User: Which surface of this thioredoxin family protein from Eubacteriales does the nanobody cover?

Target: MKLFGLFEKKKEEKEENREERKDNISNEAKSNLEKILILGSGCDKCIELEKITKIAISDLGLDLKVQHIEDFKEIMTYGVMATPGLVINNKVVSSGRKLSLEEVKKFLEEAYKK

Starting nanobody: QVQLVETGGGLVQAGGSLRLSCAASGNGFSELVLGWFRQAPGKQRELVAAISPKGETYYADSVKGRFTISRDNTKGSVYLQMNSLKPEDTAVYYCAAFNWESDDGNDEYWGRGTQVTVSS

Structure prediction before any mutation:
Amino acid sequence: MKLFGLFEKKKEEKEENREERKDNISNEAKSNLEKILILGSGCDKCIELEKITKIAISDLGLDLKVQHIEDFKEIMTYGVMATPGLVINNKVVSSGRKLSLEEVKKFLEEAYKK
Amino acid sequence: QVQLVETGGGLVQAGGSLRLSCAASGNGFSELVLGWFRQAPGKQRELVAAISPKGETYYADSVKGRFTISRDNTKGSVYLQMNSLKPEDTAVYYCAAFNWESDDGNDEYWGRGTQVTVSS
């Protein structure tokens, strides 16, 4: 409850910043997701999440990029204080949890395979 | 393990100021990411401000220019100076601490909260 509510508010605030950068994104309009973000300082949990996310993308046959965001202020703009954070389709779907490969696949399926 | 206790809440008229304090007990305070969250009745808890171990700060847009977060590693305390308060700032304010370098499940700590009420 607590962390998800914060993310929903922060997501709305960040949409205003995206408008100035859409020109760089238009050439990737074929993808339903622009990028997958891993939020965190590079701890072991963050590295493992990045690894299983790449595996999940490959297993599902998706053409997605994974980016790891380590900068404090940039991470905070997503409203995340518990790391690692996972961002799919500009939504923080998880933070502060150790996710399994199957959980990551489920998030990706919900975003792309419907 | 870290315990957090908030103080400094209360009733204040719009335009007034309050200073919230959060005292931490336990080891490792200087390594923690610290923050203040708030929750108004019927609303979701939201991040208000955060400060890194190095002193980098973040503020929600709704409080920028009015609120200031600071930390005192010697006293083991984090503060929120709240100026130009508005009725919309009325909420329970929670102190939170996160150990981003931890690889186990003991990396997130919360206080019990302190009520801030801003009357018009």

Model: It covers a mostly hydrophobic patch where a target helix, carrying Phe72 and Met76, runs into a loop carrying Met81, Ala82 and Thr83. The target's Ser41 and Lys45 offer polar contacts nearby. Every structure and outcome here is computed, with nothing measured in a lab. Numbering is sequential along each chain, without an antibody scheme.

User: What does the first trial, the binder's tryptophan 100 to leucine, do?

Model: It is predicted to strengthen binding. In CDR3, Trp100 lies against the target's Phe72, Ile75, Met76 and Thr83 and hydrogen-bonds to the Met81 backbone. Leucine gives up that bond and Ile75, but touches Met81 and Ala82, and its backbone hydrogen-bonds to Thr83. The pose shifts, moving the binder's Leu47 from target Met81 to Met76. The smaller side chain may let the loop settle closer. This becomes the parent sequence, on which trials build.

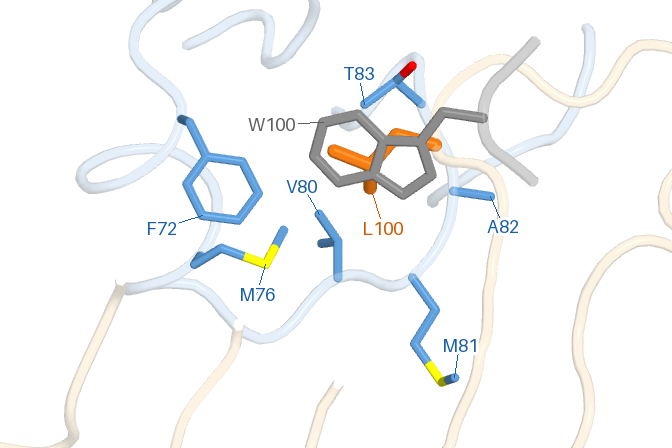
Tryptophan 100 (gray) to leucine (orange), with the old binder laid onto the new pose and target residues including Phe72, Met76 and Thr83 in blue. Here and below, any dashes link polar atoms that lie close in one sampled model; some don't hold up in repeat predictions, and the text doesn't count them.

User: What about alanine 50 to phenylalanine, threonine 57 to aspartate and aspartate 103 to asparagine?

Model: Together they are predicted to be very harmful. Ala50 sits against target Met76, while Thr57 grazes the target's Phe72 and Lys73, and Asp103 its Lys45. The variant cannot be placed reliably, so its contacts are unknown and no single mutation takes the blame.

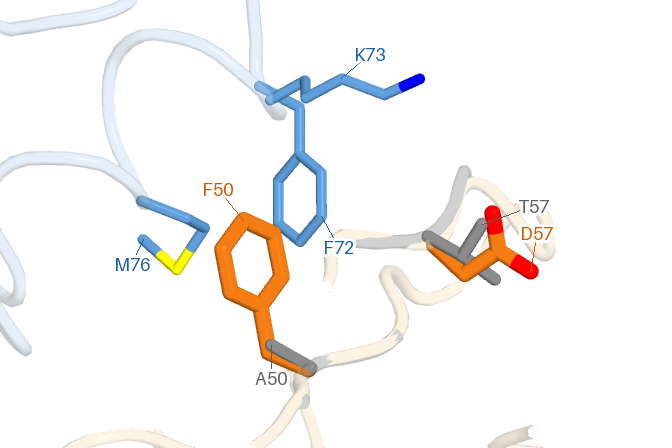
Alanine 50 to phenylalanine and threonine 57 to aspartate, laid onto the earlier pose beside target Phe72, Lys73 and Met76.

User: And phenylalanine 98 to isoleucine?

Model: Binding is predicted to weaken greatly. Phe98 touches the target's Met76 and Met81, whereas isoleucine meets Met81 and Ala82. The pose shifts, and the binder's Leu100 loses target Phe72, Met81 and Ala82, suggesting that the ring helps position CDR3.

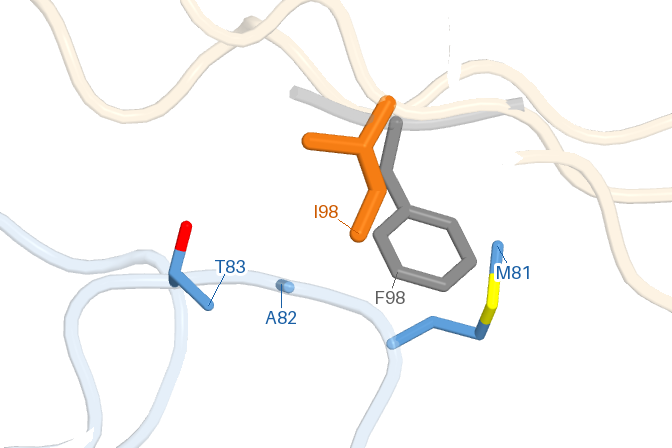
Phenylalanine 98 to isoleucine near target Met81, Ala82 and Thr83, with the old binder laid onto the new pose.

User: How do glycine 28 to threonine, glutamate 56 to aspartate and leucine 100 to phenylalanine fare?

Model: The combination is predicted to be very harmful. Position 28 has no stable target contact either way, and position 56 stays against target Phe72. Phe100 adds target Ile75 but loses the backbone-to-backbone bond with Thr83, and the binder's Ser102 loses its hydrogen bond to target Lys45. This trial cannot separate the mutations.

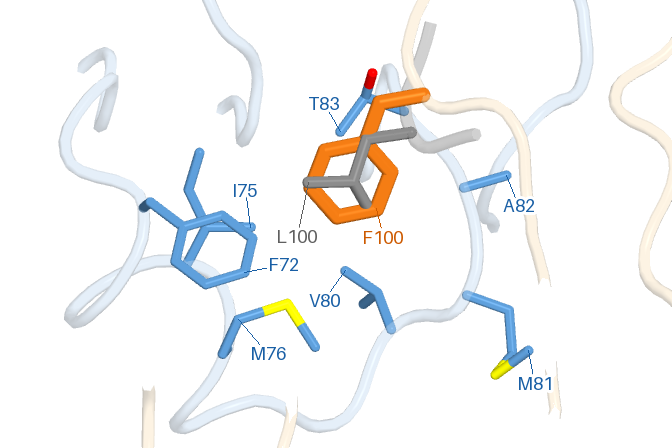
Leucine 100 to phenylalanine among target residues including Phe72, Ile75 and Thr83.

User: What does leucine 100 to phenylalanine do alone?

Model: It is predicted to weaken binding sharply. The ring keeps leucine's partners and hydrogen bonds and adds target Ile75. However, the pose shifts, separating the binder's Ala50 from target Met76 and its Glu108 from target Met81. The bulkier side chain may fit at the expense of the surrounding interface.

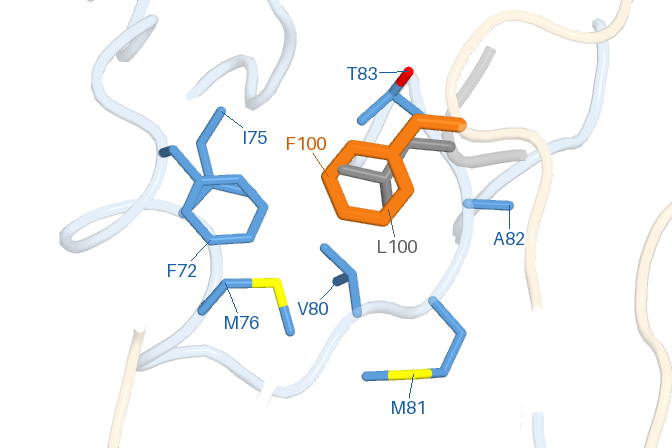
Leucine 100 to phenylalanine near target Ile75, Met76 and Met81, with the old binder laid onto the new pose.

User: And aspartate 107 to glutamate?

Model: That is predicted to be harmless, with no real gain, so the parent sequence stays. Asp107 forms a salt bridge with target Lys45 in the starting design, but with Leu100 in place neither acid holds a lasting contact.

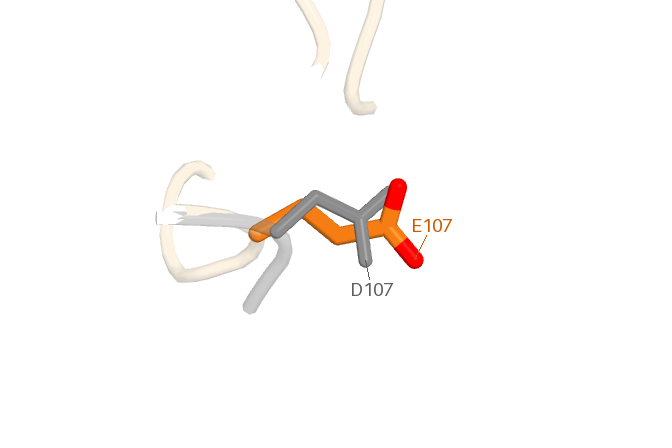
Aspartate 107 to glutamate, with no target residue close enough to draw.

User: What happens with phenylalanine 98 to tryptophan?

Model: Predicted binding is about the same, and the mutation is not kept. Tryptophan leaves target Met76 but stays on Met81 and hydrogen-bonds to its backbone. Set beside isoleucine, this suggests that a broad aromatic face matters here.

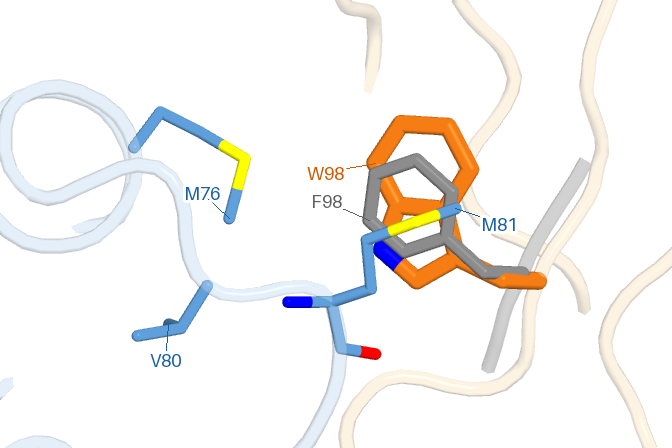
Phenylalanine 98 to tryptophan beside target Met76, Val80 and Met81.

User: And glutamate 101 to lysine?

Model: This is predicted to be very harmful. Glu101 hydrogen-bonds to target Ser41, while lysine finds no stable partner. The pose shifts, taking the binder's Phe98 and Leu100 off target Met76, and Leu100 off Phe72 too. The acid, a hydrogen-bond acceptor unlike lysine, may anchor the loop.

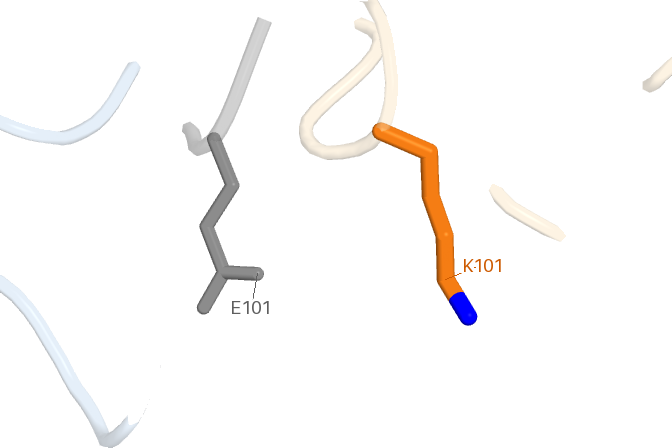
Glutamate 101 to lysine, with the old binder laid onto the new pose and no target residue near enough to draw.

User: What about serine 52 to glutamine?

Model: It is predicted to be harmless, but is not carried forward. Either side chain rests against target Phe72 from CDR2, and a new contact between the binder's Glu56 and target Lys73 brings no evident benefit.

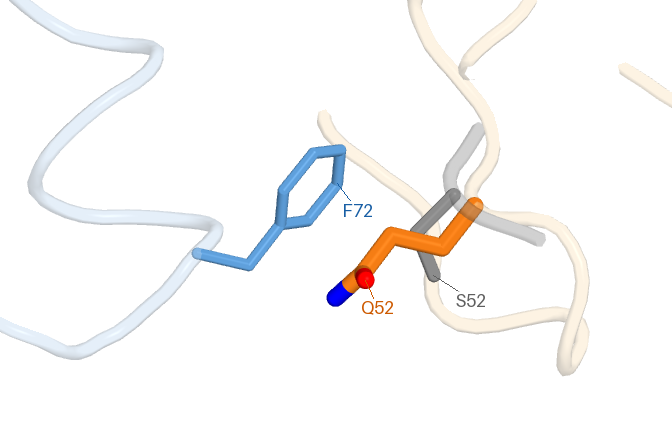
Serine 52 to glutamine beside target Phe72.

User: How about glutamate 56 to leucine, threonine 57 to tyrosine and glutamate 108 to phenylalanine?

Model: They are predicted to weaken binding greatly. In the parent sequence, Glu56 touches target Phe72, Thr57 skims the same helix, and Glu108 meets target Met81. No dependable pose emerges for the variant, so contacts cannot explain the loss.

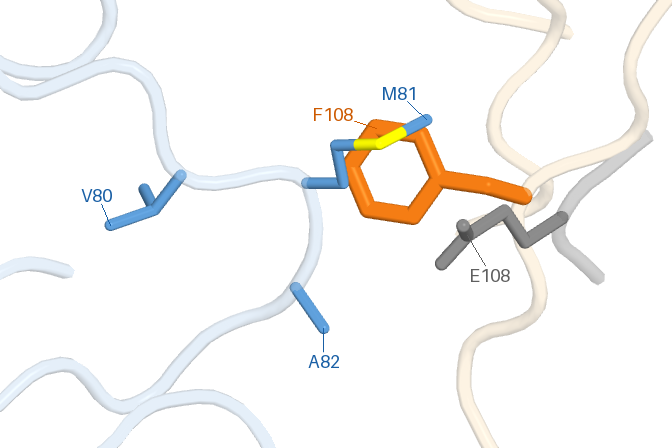
Glutamate 108 to phenylalanine, laid onto the earlier pose beside target Val80, Met81 and Ala82.

User: And threonine 57 to isoleucine, aspartate 104 to glutamate and glutamate 108 to arginine?

Model: This set is predicted to be helpful, and all three enter the parent sequence. Position 57 still only brushes the target's Phe72 and Lys73, and Arg108 lies against target Met81 as glutamate does. Where Asp104 has no regular partner, Glu104 makes a backbone-to-backbone hydrogen bond with target Gly96, although the binder's Ser102 loses its bond to target Lys45. The new bond may contribute, but no mutation is tested alone.

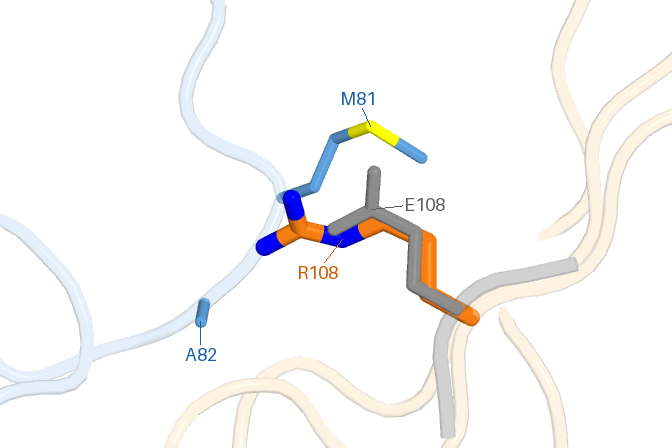
Glutamate 108 to arginine beside target Met81 and Ala82.

User: What comes of alanine 50 to phenylalanine, tyrosine 58 to tryptophan and alanine 96 to valine?

Model: They are predicted to be harmful. Phe50 keeps target Met76 but loses alanine's contact with Phe72. Trp58 retains the target's Met76 and Thr77, adding Lys73 and a hydrogen bond to Thr77, while position 96 still hardly reaches target Met81. The binder's Leu47 and Leu100 both lose target Met76, so the larger rings may crowd out other contacts.

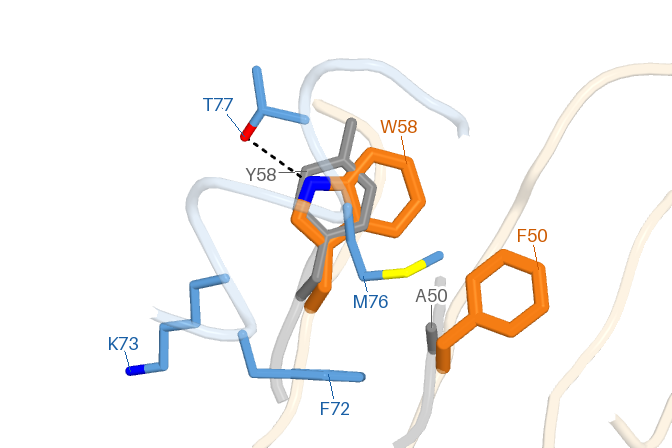
Tyrosine 58 to tryptophan and alanine 50 to phenylalanine beside target Phe72, Lys73, Met76 and Thr77.

User: And asparagine 99 to phenylalanine, leucine 100 to tryptophan and glutamate 101 to aspartate?

Model: Binding is predicted to weaken. Position 99 loses its faint touch on target Met81, while Asp101 preserves the bond to target Ser41. Trp100 meets the target's Ser41, Phe72 and Ile75, abandoning Met76 and the stretch from Met81 to Thr83. In the shifted pose, the binder's Asp103 loses a salt bridge with target Lys45 and nears target Asp44, and its Glu56 nears target Asp71. These like-charge pairings also occur in the starting design, hinting that Trp100 encourages them.

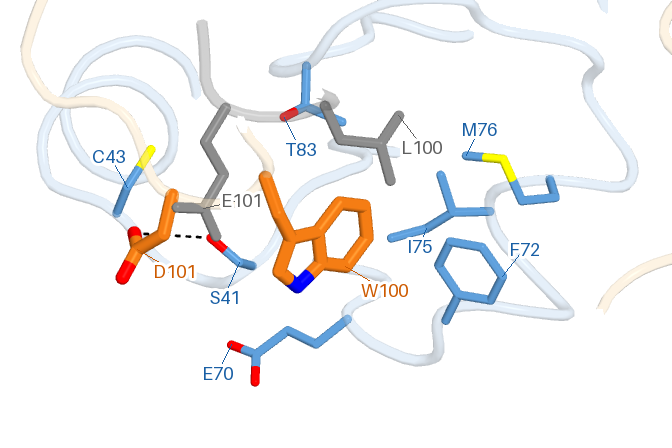
Leucine 100 to tryptophan and glutamate 101 to aspartate near target Ser41, Phe72 and Ile75.

User: What does glutamate 56 to methionine do?

Model: It is predicted to be harmless, leaving the parent sequence as it is. Both side chains lean on target Phe72, so that contact apparently needs no charge.

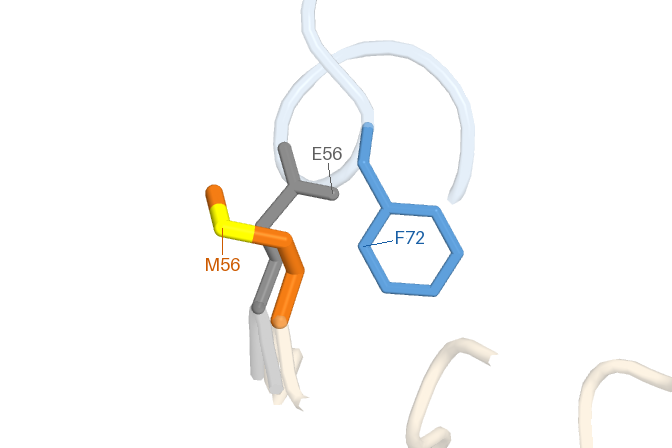
Glutamate 56 to methionine beside target Phe72.

User: And arginine 108 to glycine?

Model: That mutation is predicted to be harmful. Arginine lies against target Met81, and glycine has no side chain to replace it. Since glutamate also makes this contact, the carbon stretch they share probably supplies it.

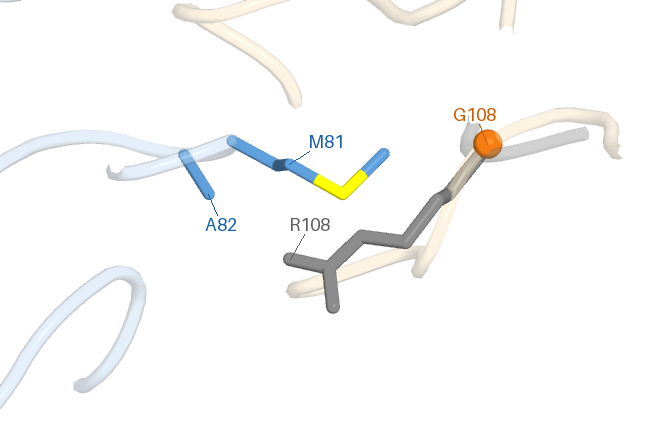
Arginine 108 to glycine beside target Met81 and Ala82.

User: How does leucine 100 to phenylalanine fare in this parent sequence?

Model: Again it is predicted to weaken binding. Phenylalanine preserves leucine's contacts and adds target Ile75, but the binder's Ala50 once more loses target Met76. That fits a site better suited to leucine's size.

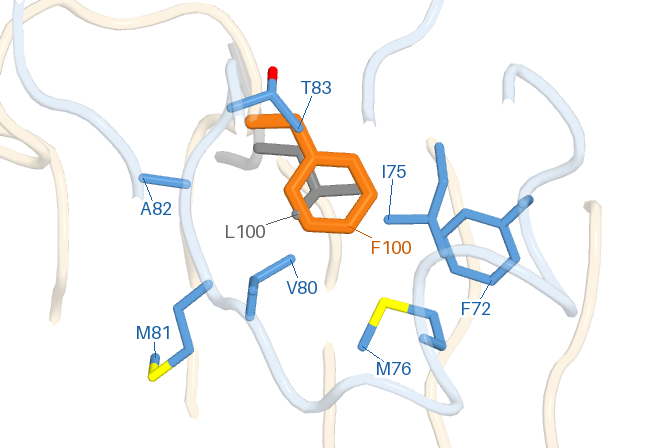
Leucine 100 to phenylalanine near target Phe72, Ile75, Met76 and Thr83.

User: What about phenylalanine 98 to methionine?

Model: It is predicted to be very harmful. Like isoleucine, methionine keeps target Met81 and trades Met76 for Ala82. Tryptophan loses Met76 without penalty, so the missing aromatic ring is the likelier cause.

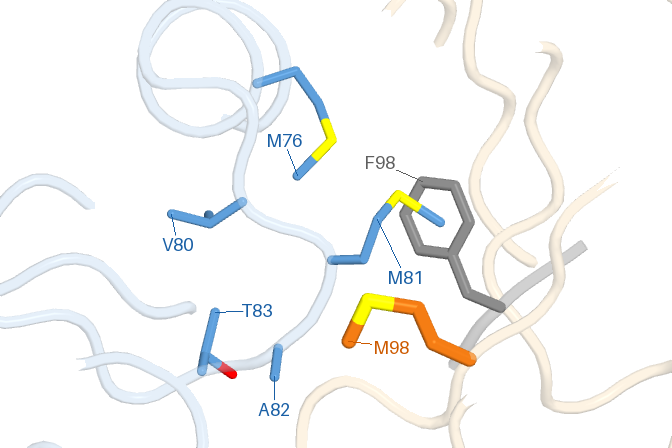
Phenylalanine 98 to methionine near target Met76, Met81 and Ala82.

User: Which design is best overall?

Model: It combines tryptophan 100 to leucine, threonine 57 to isoleucine, aspartate 104 to glutamate and glutamate 108 to arginine. It is predicted to bind far better than the start, with moderate confidence in the modelled interface.

Final nanobody: QVQLVETGGGLVQAGGSLRLSCAASGNGFSELVLGWFRQAPGKQRELVAAISPKGEIYYADSVKGRFTISRDNTKGSVYLQMNSLKPEDTAVYYCAAFNLESDEGNDRYWGRGTQVTVSS

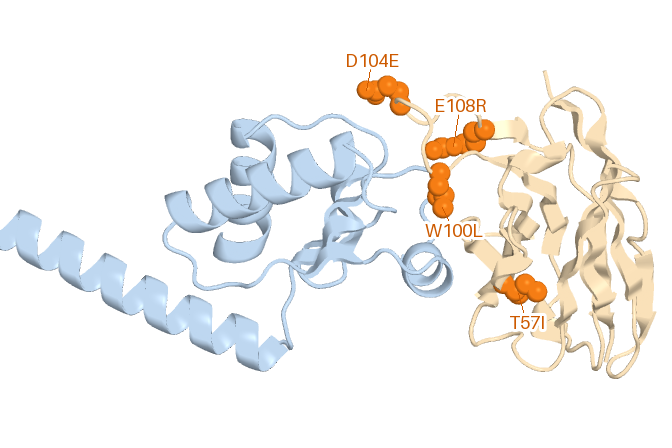
The whole final complex, with the target pale blue, the binder pale orange and side chains that differ from the start as orange spheres.

User: What does this target want from a binder?

Model: The predictions favor well-fitted hydrophobic cover over the target's Phe72, Met76 and Met81. On the binder, that means leucine at 100, with its backbone bonded to target Thr83, an aromatic ring at 98, and a long side chain at 108. The binder's Leu47, Ala50 and Tyr58 line the target helix, while positions 52 and 56 tolerate glutamine and methionine respectively.

Around that core, they favor an acid at 101 facing target Ser41. The best design also pairs its Asp103 with target Lys45 and its Glu104 backbone with target Gly96, though neither contribution is isolated.

They argue against large rings at 100, non-aromatic replacements at 98, lysine at 101 and glycine at 108. Adding rings in CDR2 also looks risky, although that evidence comes only from combined mutations.